# Mutating a nanobody against RuvC

A methionine, flexible and greasy, sits on a helix of the target, the bacterial crossover junction endodeoxyribonuclease RuvC, in a site that also includes loops and a short stretch of strand. The binder is a 114-residue nanobody. All structures here are predicted, and all verdicts on binding are calculated from them, not measured.

Target sequence: MKALGVDPGSVVTGYGVVEGAGQKLTHVTSGFLKVGNRPSFPERLGAIYQGLSKIIREYTPEVMAIESLFFSKNVKSAILLGHARGVAILAGVNAGLEVYEYSPLEIKQSVVGYGRADKGQVQEMIRILLSLRETPESNMADALAVAVCHLNTAGSIARIERKESGYRL

Starting nanobody: QVQLVETGGGLVQPGGSLRLSCTASGFTFSLNFMTWYRQAPGKQRELVAVIQTDPSVANYTDSVRGRFTISRDNTKNMVYLQMNSLKPEDTAVYYCNVWGSGSWGQGTQVTVSS

Structure prediction before any mutation:
């Protein structure tokens, strides 16, 4: 199964495609869409949509995994993130992907083995699991982490107790 | 219930070698990735190595690459860590873990001191 992980953001949106087949995790691609320099917010949303649609066409993932919105102390930031997230989900839906969401806690538990892991621990595990030469950029690491979380939860690579986590949108 | 028992720790001089073992039970061992972590006093646990269900697929943190070797025996439900060229910085409690599991054993102490 190929999973597209997305870390949505109105300035930078991270993406990662990971394949889990049999006994192996394989990095397919990762990067980010730097859209913050666009003249308007609607144009940023358009750039997110077009960028993710291009990645889906090129790499043909079967599912999209995205981090759930859990907390924001800043209402304006939460609204902007919600718009970017909605556009990312729409790109997946329009391409025929099933879309799953995972909490930050579920992602950390799945990737590192405990929910209180810090970002550096998640990034290092992602680097090691996917045989990356360098620690990936934060947005890419988060996108790869949610993709790996989905592959683990869907039972594509691991067979310990199946979590009841992961929410089909 | 996942149970993990680490053995093989001890006191060794710099440049020495140790082989750690982990006996695993309570899950289908051959279908799970296995990891080694370590924790020095006053520090967070840190990843050392991961081995996938295919025993030929193993990866290491930079600080141990080339010195440590993770391996597994699916017939005995065992995971191993061969530690060569040990340094004082390798002093820690070592834990094995099932990747993505929240279950931890007691660990085994490794002390590298002259």
């Amino acid at each position: 199964m190929k999973a597209l992980g997305v870390d949505p953001g109105s300035v930078v949106t991270g993406y990662g495609v990971v394949e889990g087949a049999g006994q192996k995790l394989t990095h397919v691609t990762s990067g980010f869409l730097k859209v913050g320099n666009r003249p308007s917010f609607p144009e940023r949303l358009g750039a997110i949509y077009q960028g993710l649609s291009k990645i889906i066409r090129e790499y043909t993932p079967e599912v999209m995994a995205i981090e759930s919105l859990f907390f924001s102390k800043n209402v304006k930031s939460a609204i902007l993130l919600g718009h970017a997230r909605g556009v990312a989900i729409l790109a997946g839906v329009n391409a025929g992907l099933e879309v799953y969401e995972y909490s930050p806690l579920e992602i950390k538990q799945s990737v590192v083995g405990y929910g209180r892991a810090d970002k550096g621990q998640v990034q290092e595990m992602i680097r090691i699991l996917l045989s990356l030469r360098e620690t990936p950029e934060s947005n890419m690491a988060d996108a790869l982490a949610v993709a790996v979380c989905h592959l683990n939860t869907a039972g594509s690579i691991a067979r310990i107790e199946r979590k009841e986590s992961g929410y089909r949108l | 219930q996942v149970q993990l028992v680490e053995t093989g720790g001890g006191l060794v001089q710099p440049g020495g070698s140790l082989r750690l073992s982990c006996t695993a039970s309570g899950f289908t061992f051959s279908l799970n990735f296995m990891t080694w972590y370590r924790q020095a006093p006053g520090k967070q646990r840190e990843l050392v190595a991961v081995i996938q269900t295919d025993p030929s697929v193993a990866n290491y943190t930079d600080s141990v690459r080339g010195r440590f070797t993770i391996s597994r025996d699916n017939t005995k439900n065992m995971v191993y860590l061969q530690m060569n060229s040990l340094k004082p910085e390798d002093t820690a409690v070592y834990y094995c873990n099932v990747w993505g599991s929240g279950s931890w054993g007691q660990g085994t102490q490794v002390t590298v001191s002259s």

That methionine is RuvC's Met125, and at the start the nanobody's Leu47 and Trp99 lie against it. Numbering is sequential along each chain and follows no antibody scheme. Each design mutates the incumbent, the best nanobody so far, and is compared with it.

## 1. N59G in CDR2

What happens when N59G removes a side chain from CDR2?

The mutation is predicted to boost binding, and this design becomes the incumbent. Asn59 rests against the target's Ile128 and hydrogen-bonds to its Ser131, whereas glycine only grazes Ile128. The lost contacts do not explain the gain, though glycine's backbone freedom may let the nanobody settle more comfortably.

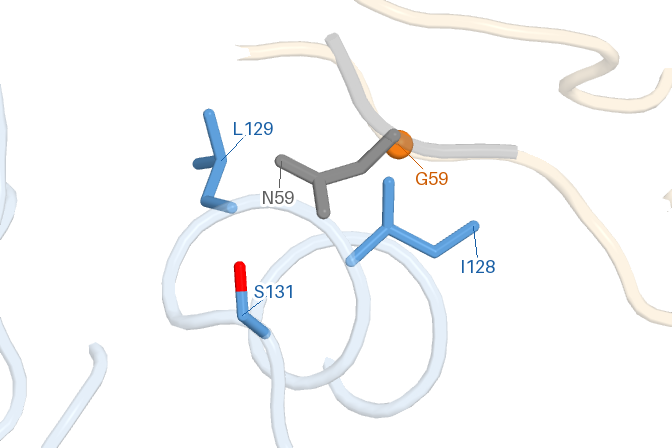
N59G near RuvC's Ile128, Leu129 and Ser131, with the old side chain in gray, the new in orange and target residues in blue. Only one of the repeated predictions is pictured each time, with dashes for its possible hydrogen bonds; the text goes by what most predictions agree on, which may be fewer bonds.

## 2. Q52V and W99Y

How does the nanobody fare with Q52V in CDR2 and W99Y in CDR3?

It ranks far worse, and the incumbent stays. Gln52 hydrogen-bonds to the backbone of RuvC's Leu129, which a valine side chain cannot do. Trp99 bonds to the target's Val111 backbone and spreads over its Leu25, Met125, Leu129, Val148, Asn152 and Ile157, a largely nonpolar surface that tyrosine would probably cover less well. The mutant cannot be placed reliably, and either change could be responsible.

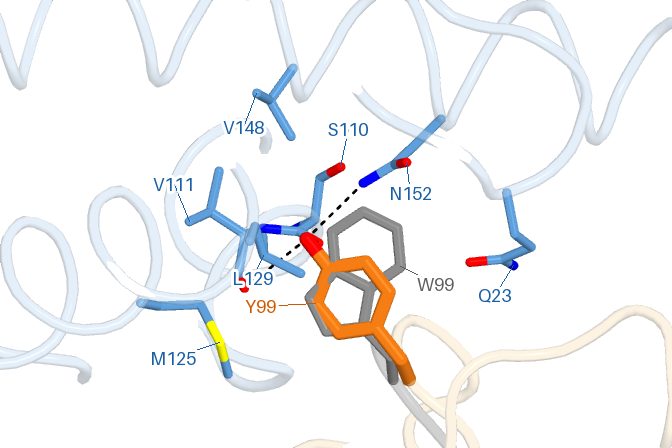
W99Y with target residues including Val111, Met125, Leu129, Val148 and Asn152.

## 3. G100S in CDR3

What does G100S do by adding a small hydroxyl side chain beside Trp99?

The calculation favors it, so Ser100 is carried forward. Gly100 merely brushes the target's Gln109, Ser110 and Arg162. Serine hydrogen-bonds to RuvC's Ser110 backbone and to its Asn152, plausibly fastening CDR3 while demanding little extra room.

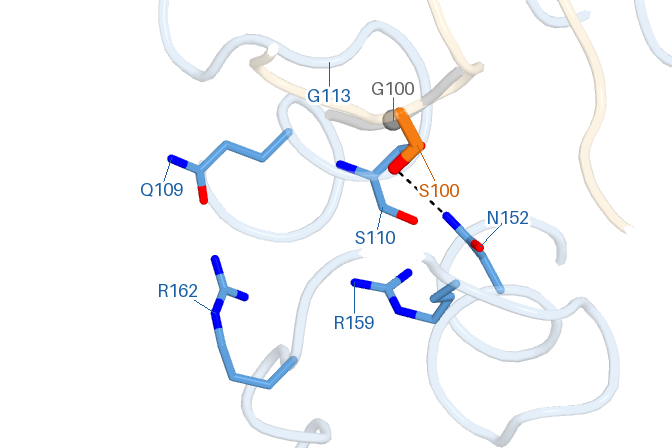
G100S among target residues including Gln109, Ser110, Asn152 and Arg162.

## 4. S100Y in CDR3

What follows when S100Y puts that hydroxyl on an aromatic ring?

Predicted binding diminishes sharply, and serine is kept. Tyr100 leans on the target's Ser110 and Asn152 but no longer hydrogen-bonds to either, while Trp99 picks up contact with RuvC's Leu25. The ring probably carries the hydroxyl too far out to reach serine's partners.

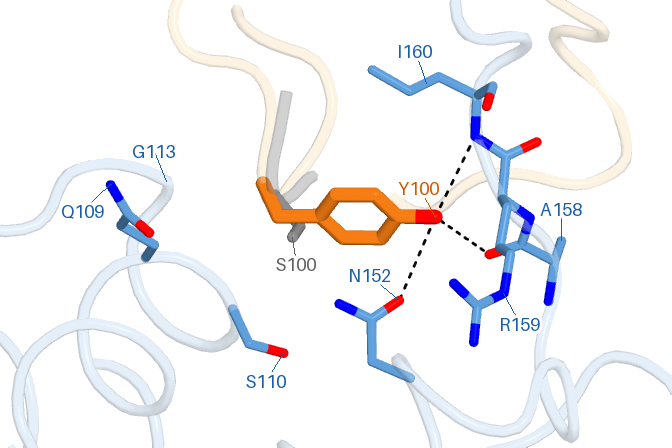
S100Y with target residues including Ser110, Asn152 and Arg159.

## 5. D54W in CDR2

How does D54W, an aromatic in place of an acid, rank?

It ranks far worse and is discarded. Asp54 forms a salt bridge with the target's Lys24, and with tryptophan there the model finds no trustworthy arrangement of the complex. Lost charge pairing, added bulk or both may be the cause.

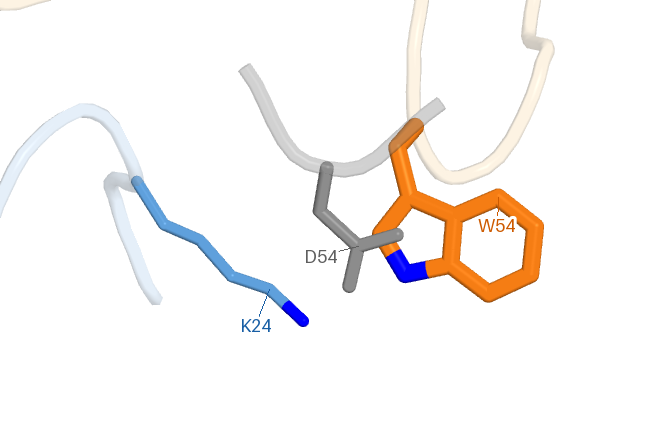
D54W beside the target's Lys24.

## 6. G102Q in CDR3

What is the effect of G102Q, which adds a long, polar side chain?

The calculation strongly disfavors it, leaving the incumbent in place. Neither glycine nor glutamine keeps a lasting hold on RuvC, but other contacts change. The nanobody's Phe33 leaves the target's Lys24, its Tyr60 loses a backbone hydrogen bond to Arg127, and its Trp99 trades Met125 for Leu25. This suggests a shift in how the whole nanobody sits, although the contacts do not show why.

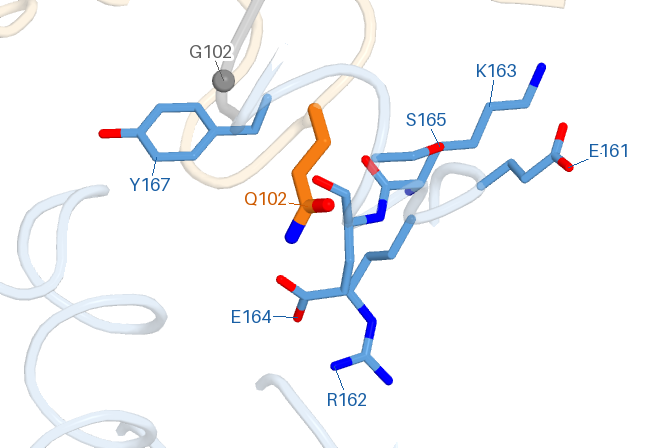
G102Q with target residues including Glu161, Arg162, Lys163 and Tyr167.

## 7. F27L and S103P

Where do F27L in CDR1 and S103P in CDR3 leave the design?

Together they are predicted to diminish binding, and neither is kept. Phe27 lies against the target's Ile160, a contact the smaller leucine does not maintain, and Phe33 also parts from RuvC's Gln23. Position 103 has no consistent partner before or after. The lost nonpolar contact is a plausible cause, but proline could also strain the backbone.

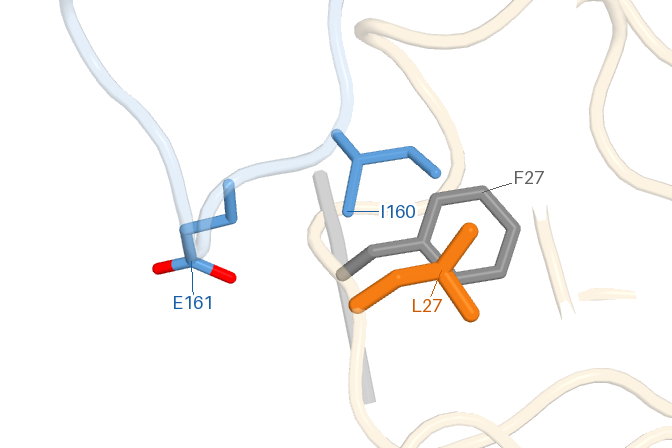
F27L near the target's Ile160 and Glu161.

## 8. G59S and G102T

What comes of replacing glycines with small alcohols, through G59S and G102T?

This design ranks far worse, so both glycines remain. Ser59 fits against the target's Ile128, and Thr102 reaches its Gln109. The nanobody's Arg45 also gains a backbone hydrogen bond to RuvC's Tyr114, and Trp99 meets Leu25. However, Ser100 loses its bond to the target's Ser110 backbone, and Tyr60 its bond to Arg127. The new contacts may come at the expense of more useful ones, with neither mutation separately to blame.

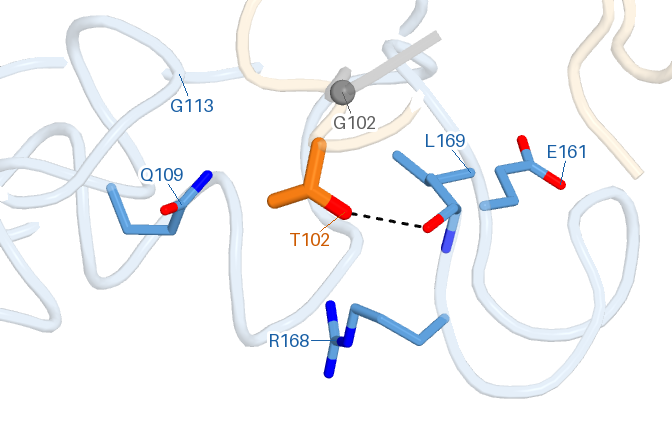
G102T with target residues including Gln109, Gly113 and Glu161.

## 9. F27L and D54S

How does F27L fare when paired with D54S in CDR2?

The pair is disfavored by the calculation, and the incumbent holds. Leu27 again misses the target's Ile160, which the nanobody's Val98 now leaves too. Ser54, being uncharged, gives up the salt bridge to RuvC's Lys24 and finds no replacement. F27L has now appeared in two poorer designs, which casts suspicion on it without isolating it.

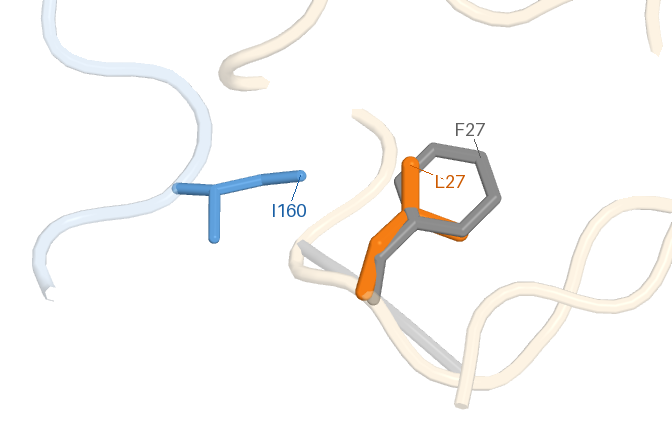
F27L beside the target's Ile160.

## 10. Q52Y in CDR2

What happens when Q52Y exchanges an amide for a phenol?

The mutation is predicted to diminish binding greatly and is dropped. In the incumbent, Gln52 lies along the target's Lys24 and hydrogen-bonds to the backbones of its Leu25 and Leu129. With tyrosine, no dependable binding pose emerges. A slender amide that both donates and accepts hydrogen bonds seems suited to this spot, a role that neither tyrosine nor the earlier valine could readily copy.

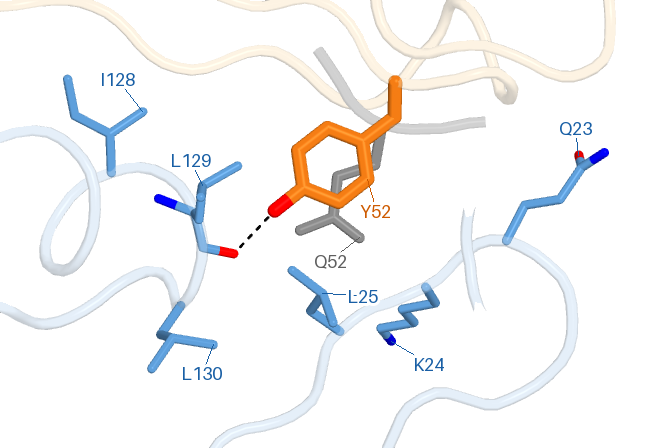
Q52Y with target residues including Lys24, Leu25 and Leu129.

## 11. F27Y and S100F

How do the aromatic mutations F27Y and S100F rank together?

They rank far worse, and the incumbent is unchanged. Tyr27 preserves contact with the target's Ile160. Phe100 lies against RuvC's Asn152 and Arg159 and bonds to the latter through its backbone, but serine's hydrogen bonds are gone. Amid other rearrangements, Phe33 leaves the target's Gln23 and Lys24, and Trp99 exchanges Ile157 for Leu25. Given the result for S100Y alone, position 100 is the likelier cause.

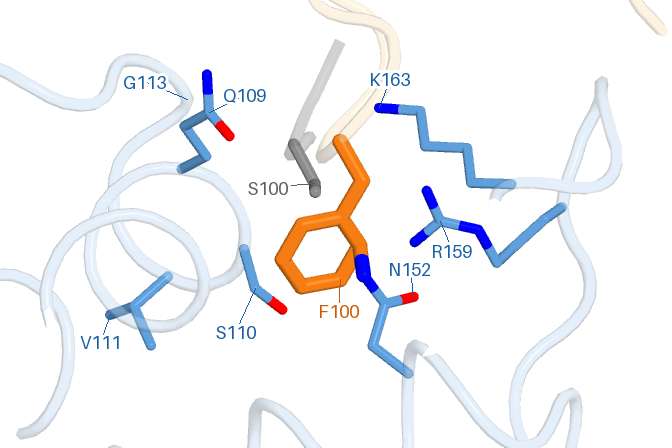
S100F with target residues including Ser110, Asn152 and Arg159.

## 12. S101T and G102I

What do S101T and G102I do as neighboring branched residues in CDR3?

The calculation favors the pair, and both enter the incumbent. Ser101 only skims the target's Gly113 and Ile160, whereas Thr101 hydrogen-bonds to its Arg159 and nestles against Ile160, as suits a residue with both a hydroxyl and a methyl group. Ile102 reaches RuvC's Gly113, where Gly102 had no regular partner, and Phe33 gains contact with the target's Ile157. Closer packing may explain the gain, but the credit cannot be divided.

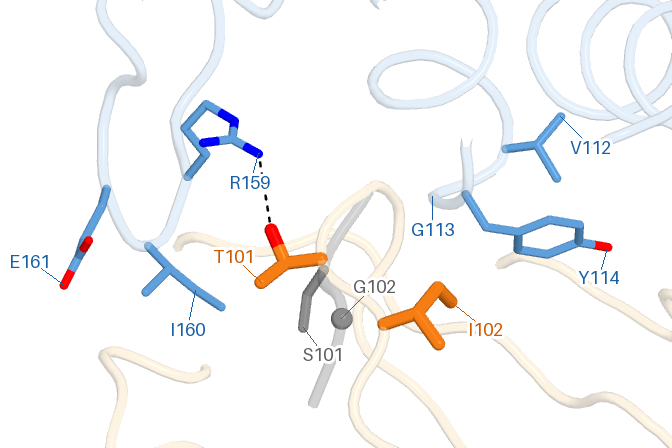
S101T and G102I with target residues including Gly113, Arg159 and Ile160.

## 13. T53A and I102L

What results from T53A in CDR2 combined with I102L in CDR3?

Binding is predicted to get a boost, making this design the incumbent. Like threonine, Ala53 touches the target's Gln23 and bonds to its backbone, and alanine does so through its own backbone, needing no hydroxyl. Leu102 keeps isoleucine's contact with RuvC's Gly113, while Tyr60 loses its backbone bond to the target's Arg127. These modest changes do not reveal which mutation helps, or why.

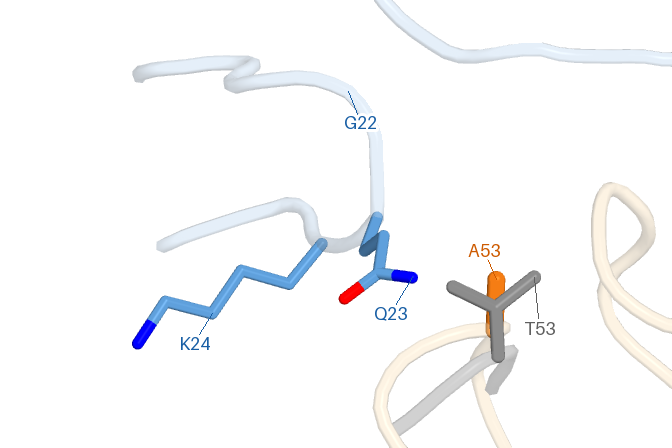
T53A beside the target's Gly22, Gln23 and Lys24.

## 14. A58V and L102E

How does the design respond to A58V in CDR2 and a negative charge from L102E?

It ranks about the same, so the incumbent is retained. Position 58 makes only glancing contact with the target's Ser131 as either alanine or valine. Glu102 lies against RuvC's Tyr114 instead of Gly113. Unless the mutations offset each other, position 102 does not strictly require a hydrophobic residue.

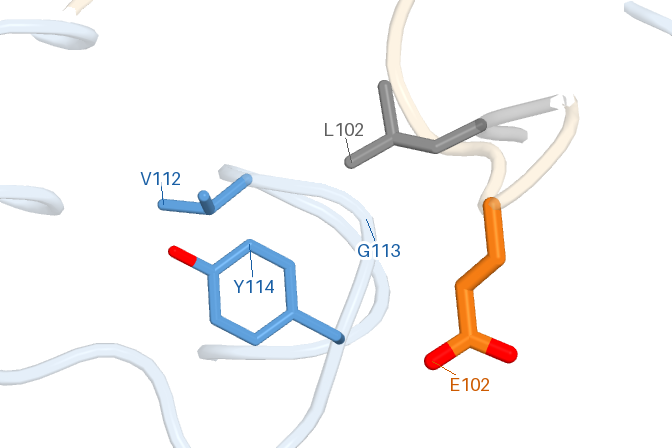
L102E near the target's Val112, Gly113 and Tyr114.

## 15. F33S and S100T

What is the outcome of F33S in CDR1 together with S100T?

The calculation heavily disfavors this design, and it is set aside. Phe33 spans the target's Gln23, Lys24, Leu25, Leu129 and Ile157, far more surface than serine could cover. Threonine retains Ser100's hydroxyl, but its methyl group might hinder bonding to RuvC's Ser110 and Asn152. The complex cannot be modeled with confidence, so these explanations remain untested and inseparable.

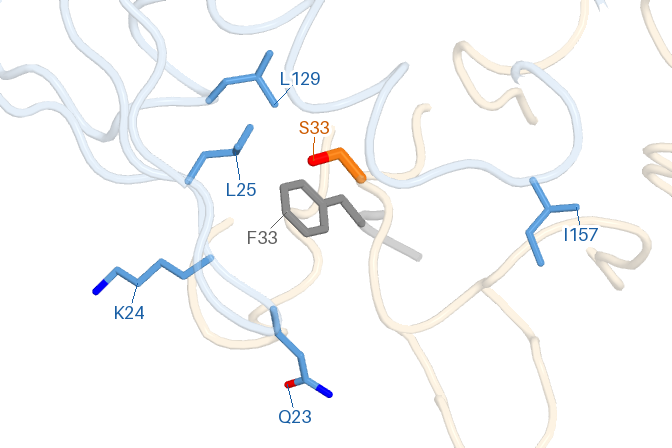
F33S with the target's Gln23, Lys24, Leu25, Leu129 and Ile157.

## 16. A53R and L102V

What happens when A53R lengthens one side chain and L102V shortens another?

The design ranks far worse, and the incumbent stands. Arg53 still touches the target's Gln23, but bonds to the backbone of its Gly22 instead. Val102 scarcely reaches RuvC's Gly113. Asp54 gains contact with the target's Lys24, yet Gln52 leaves that lysine, Phe33 leaves Gln23, and Ser100 loses its bond to Ser110. Either mutation may unsettle the fit.

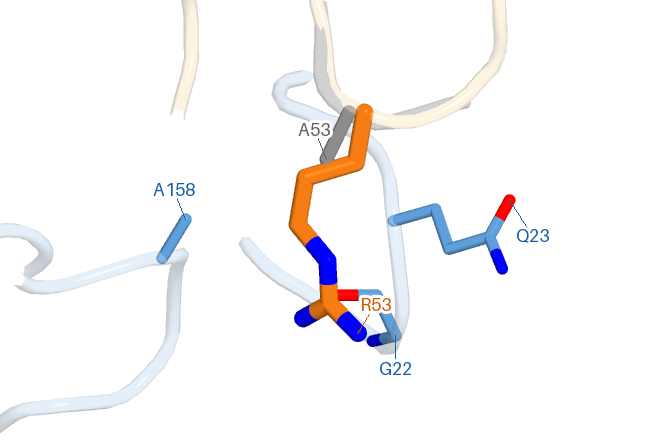
A53R with the target's Gly22, Gln23 and Ala158.

## 17. A53G in CDR2

What does A53G change by removing a methyl group?

Predicted binding is essentially unchanged, and alanine stays. Gly53 keeps the backbone-to-backbone hydrogen bond with the target's Gln23, although both it and Asp54 stop packing against that residue. The main chain appears to do most of the work here.

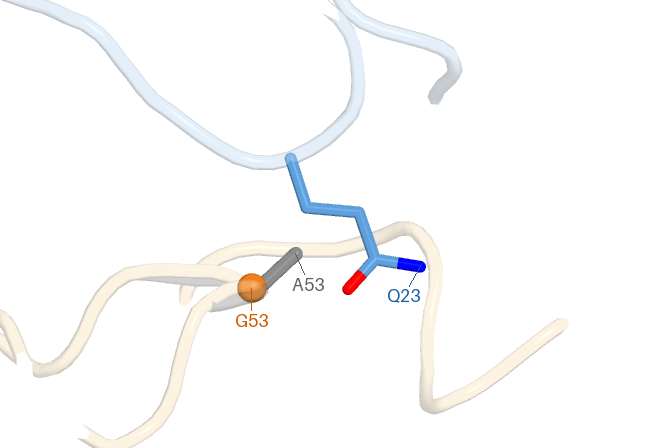
A53G beside the target's Gln23.

## The resulting nanobody

Design 13 is the best overall. It carries T53A, N59G, G100S, S101T and G102L, ranks far better than the start, and has a confidently predicted interface.

Final sequence: QVQLVETGGGLVQPGGSLRLSCTASGFTFSLNFMTWYRQAPGKQRELVAVIQADPSVAGYTDSVRGRFTISRDNTKNMVYLQMNSLKPEDTAVYYCNVWSTLSWGQGTQVTVSS

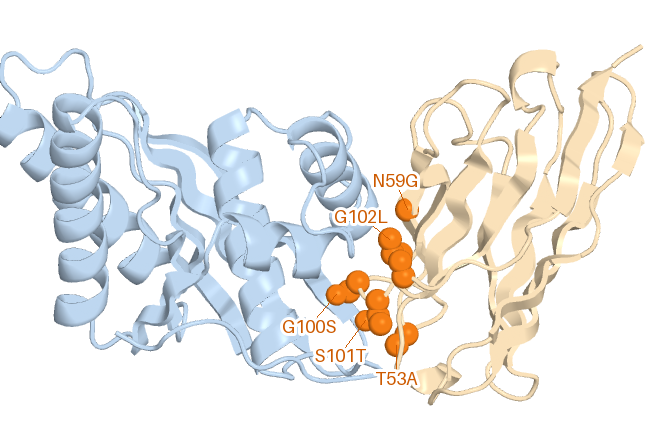
The whole final complex, with RuvC in pale blue, the nanobody in pale orange and side chains that differ from the start as orange spheres.

## What RuvC asks of a binder

The predictions favor large aromatics over the target's nonpolar surface. The nanobody's Trp99 covers RuvC's Met125, Leu129 and Val148, Phe33 covers Leu25, Leu129 and Ile157, and Phe27 meets Ile160. Designs that shrink these rings all rank worse, though each carries a second mutation. Leu47 and Val50 extend the packing to the target's Ile128, and Asp62 pairs with its Arg127.

Polar residues appear to need the right reach. The calculation favors glutamine at binder position 52, bonding to the target's Leu25 and Leu129 backbones, and serine at 100, bonding to its Ser110 backbone and Asn152. Small residues suit position 53, aspartate is the best tried at 54, and glycine is preferred at 59. Threonine at 101 and leucine at 102 belong to the favored design, although neither is tested alone.

The clearest things to avoid, by these predictions, are aromatic bulk at positions 52, 54 and 100, and glutamine at 102. New contacts also deserve caution when they come with the loss of Ser100's hydrogen bonds.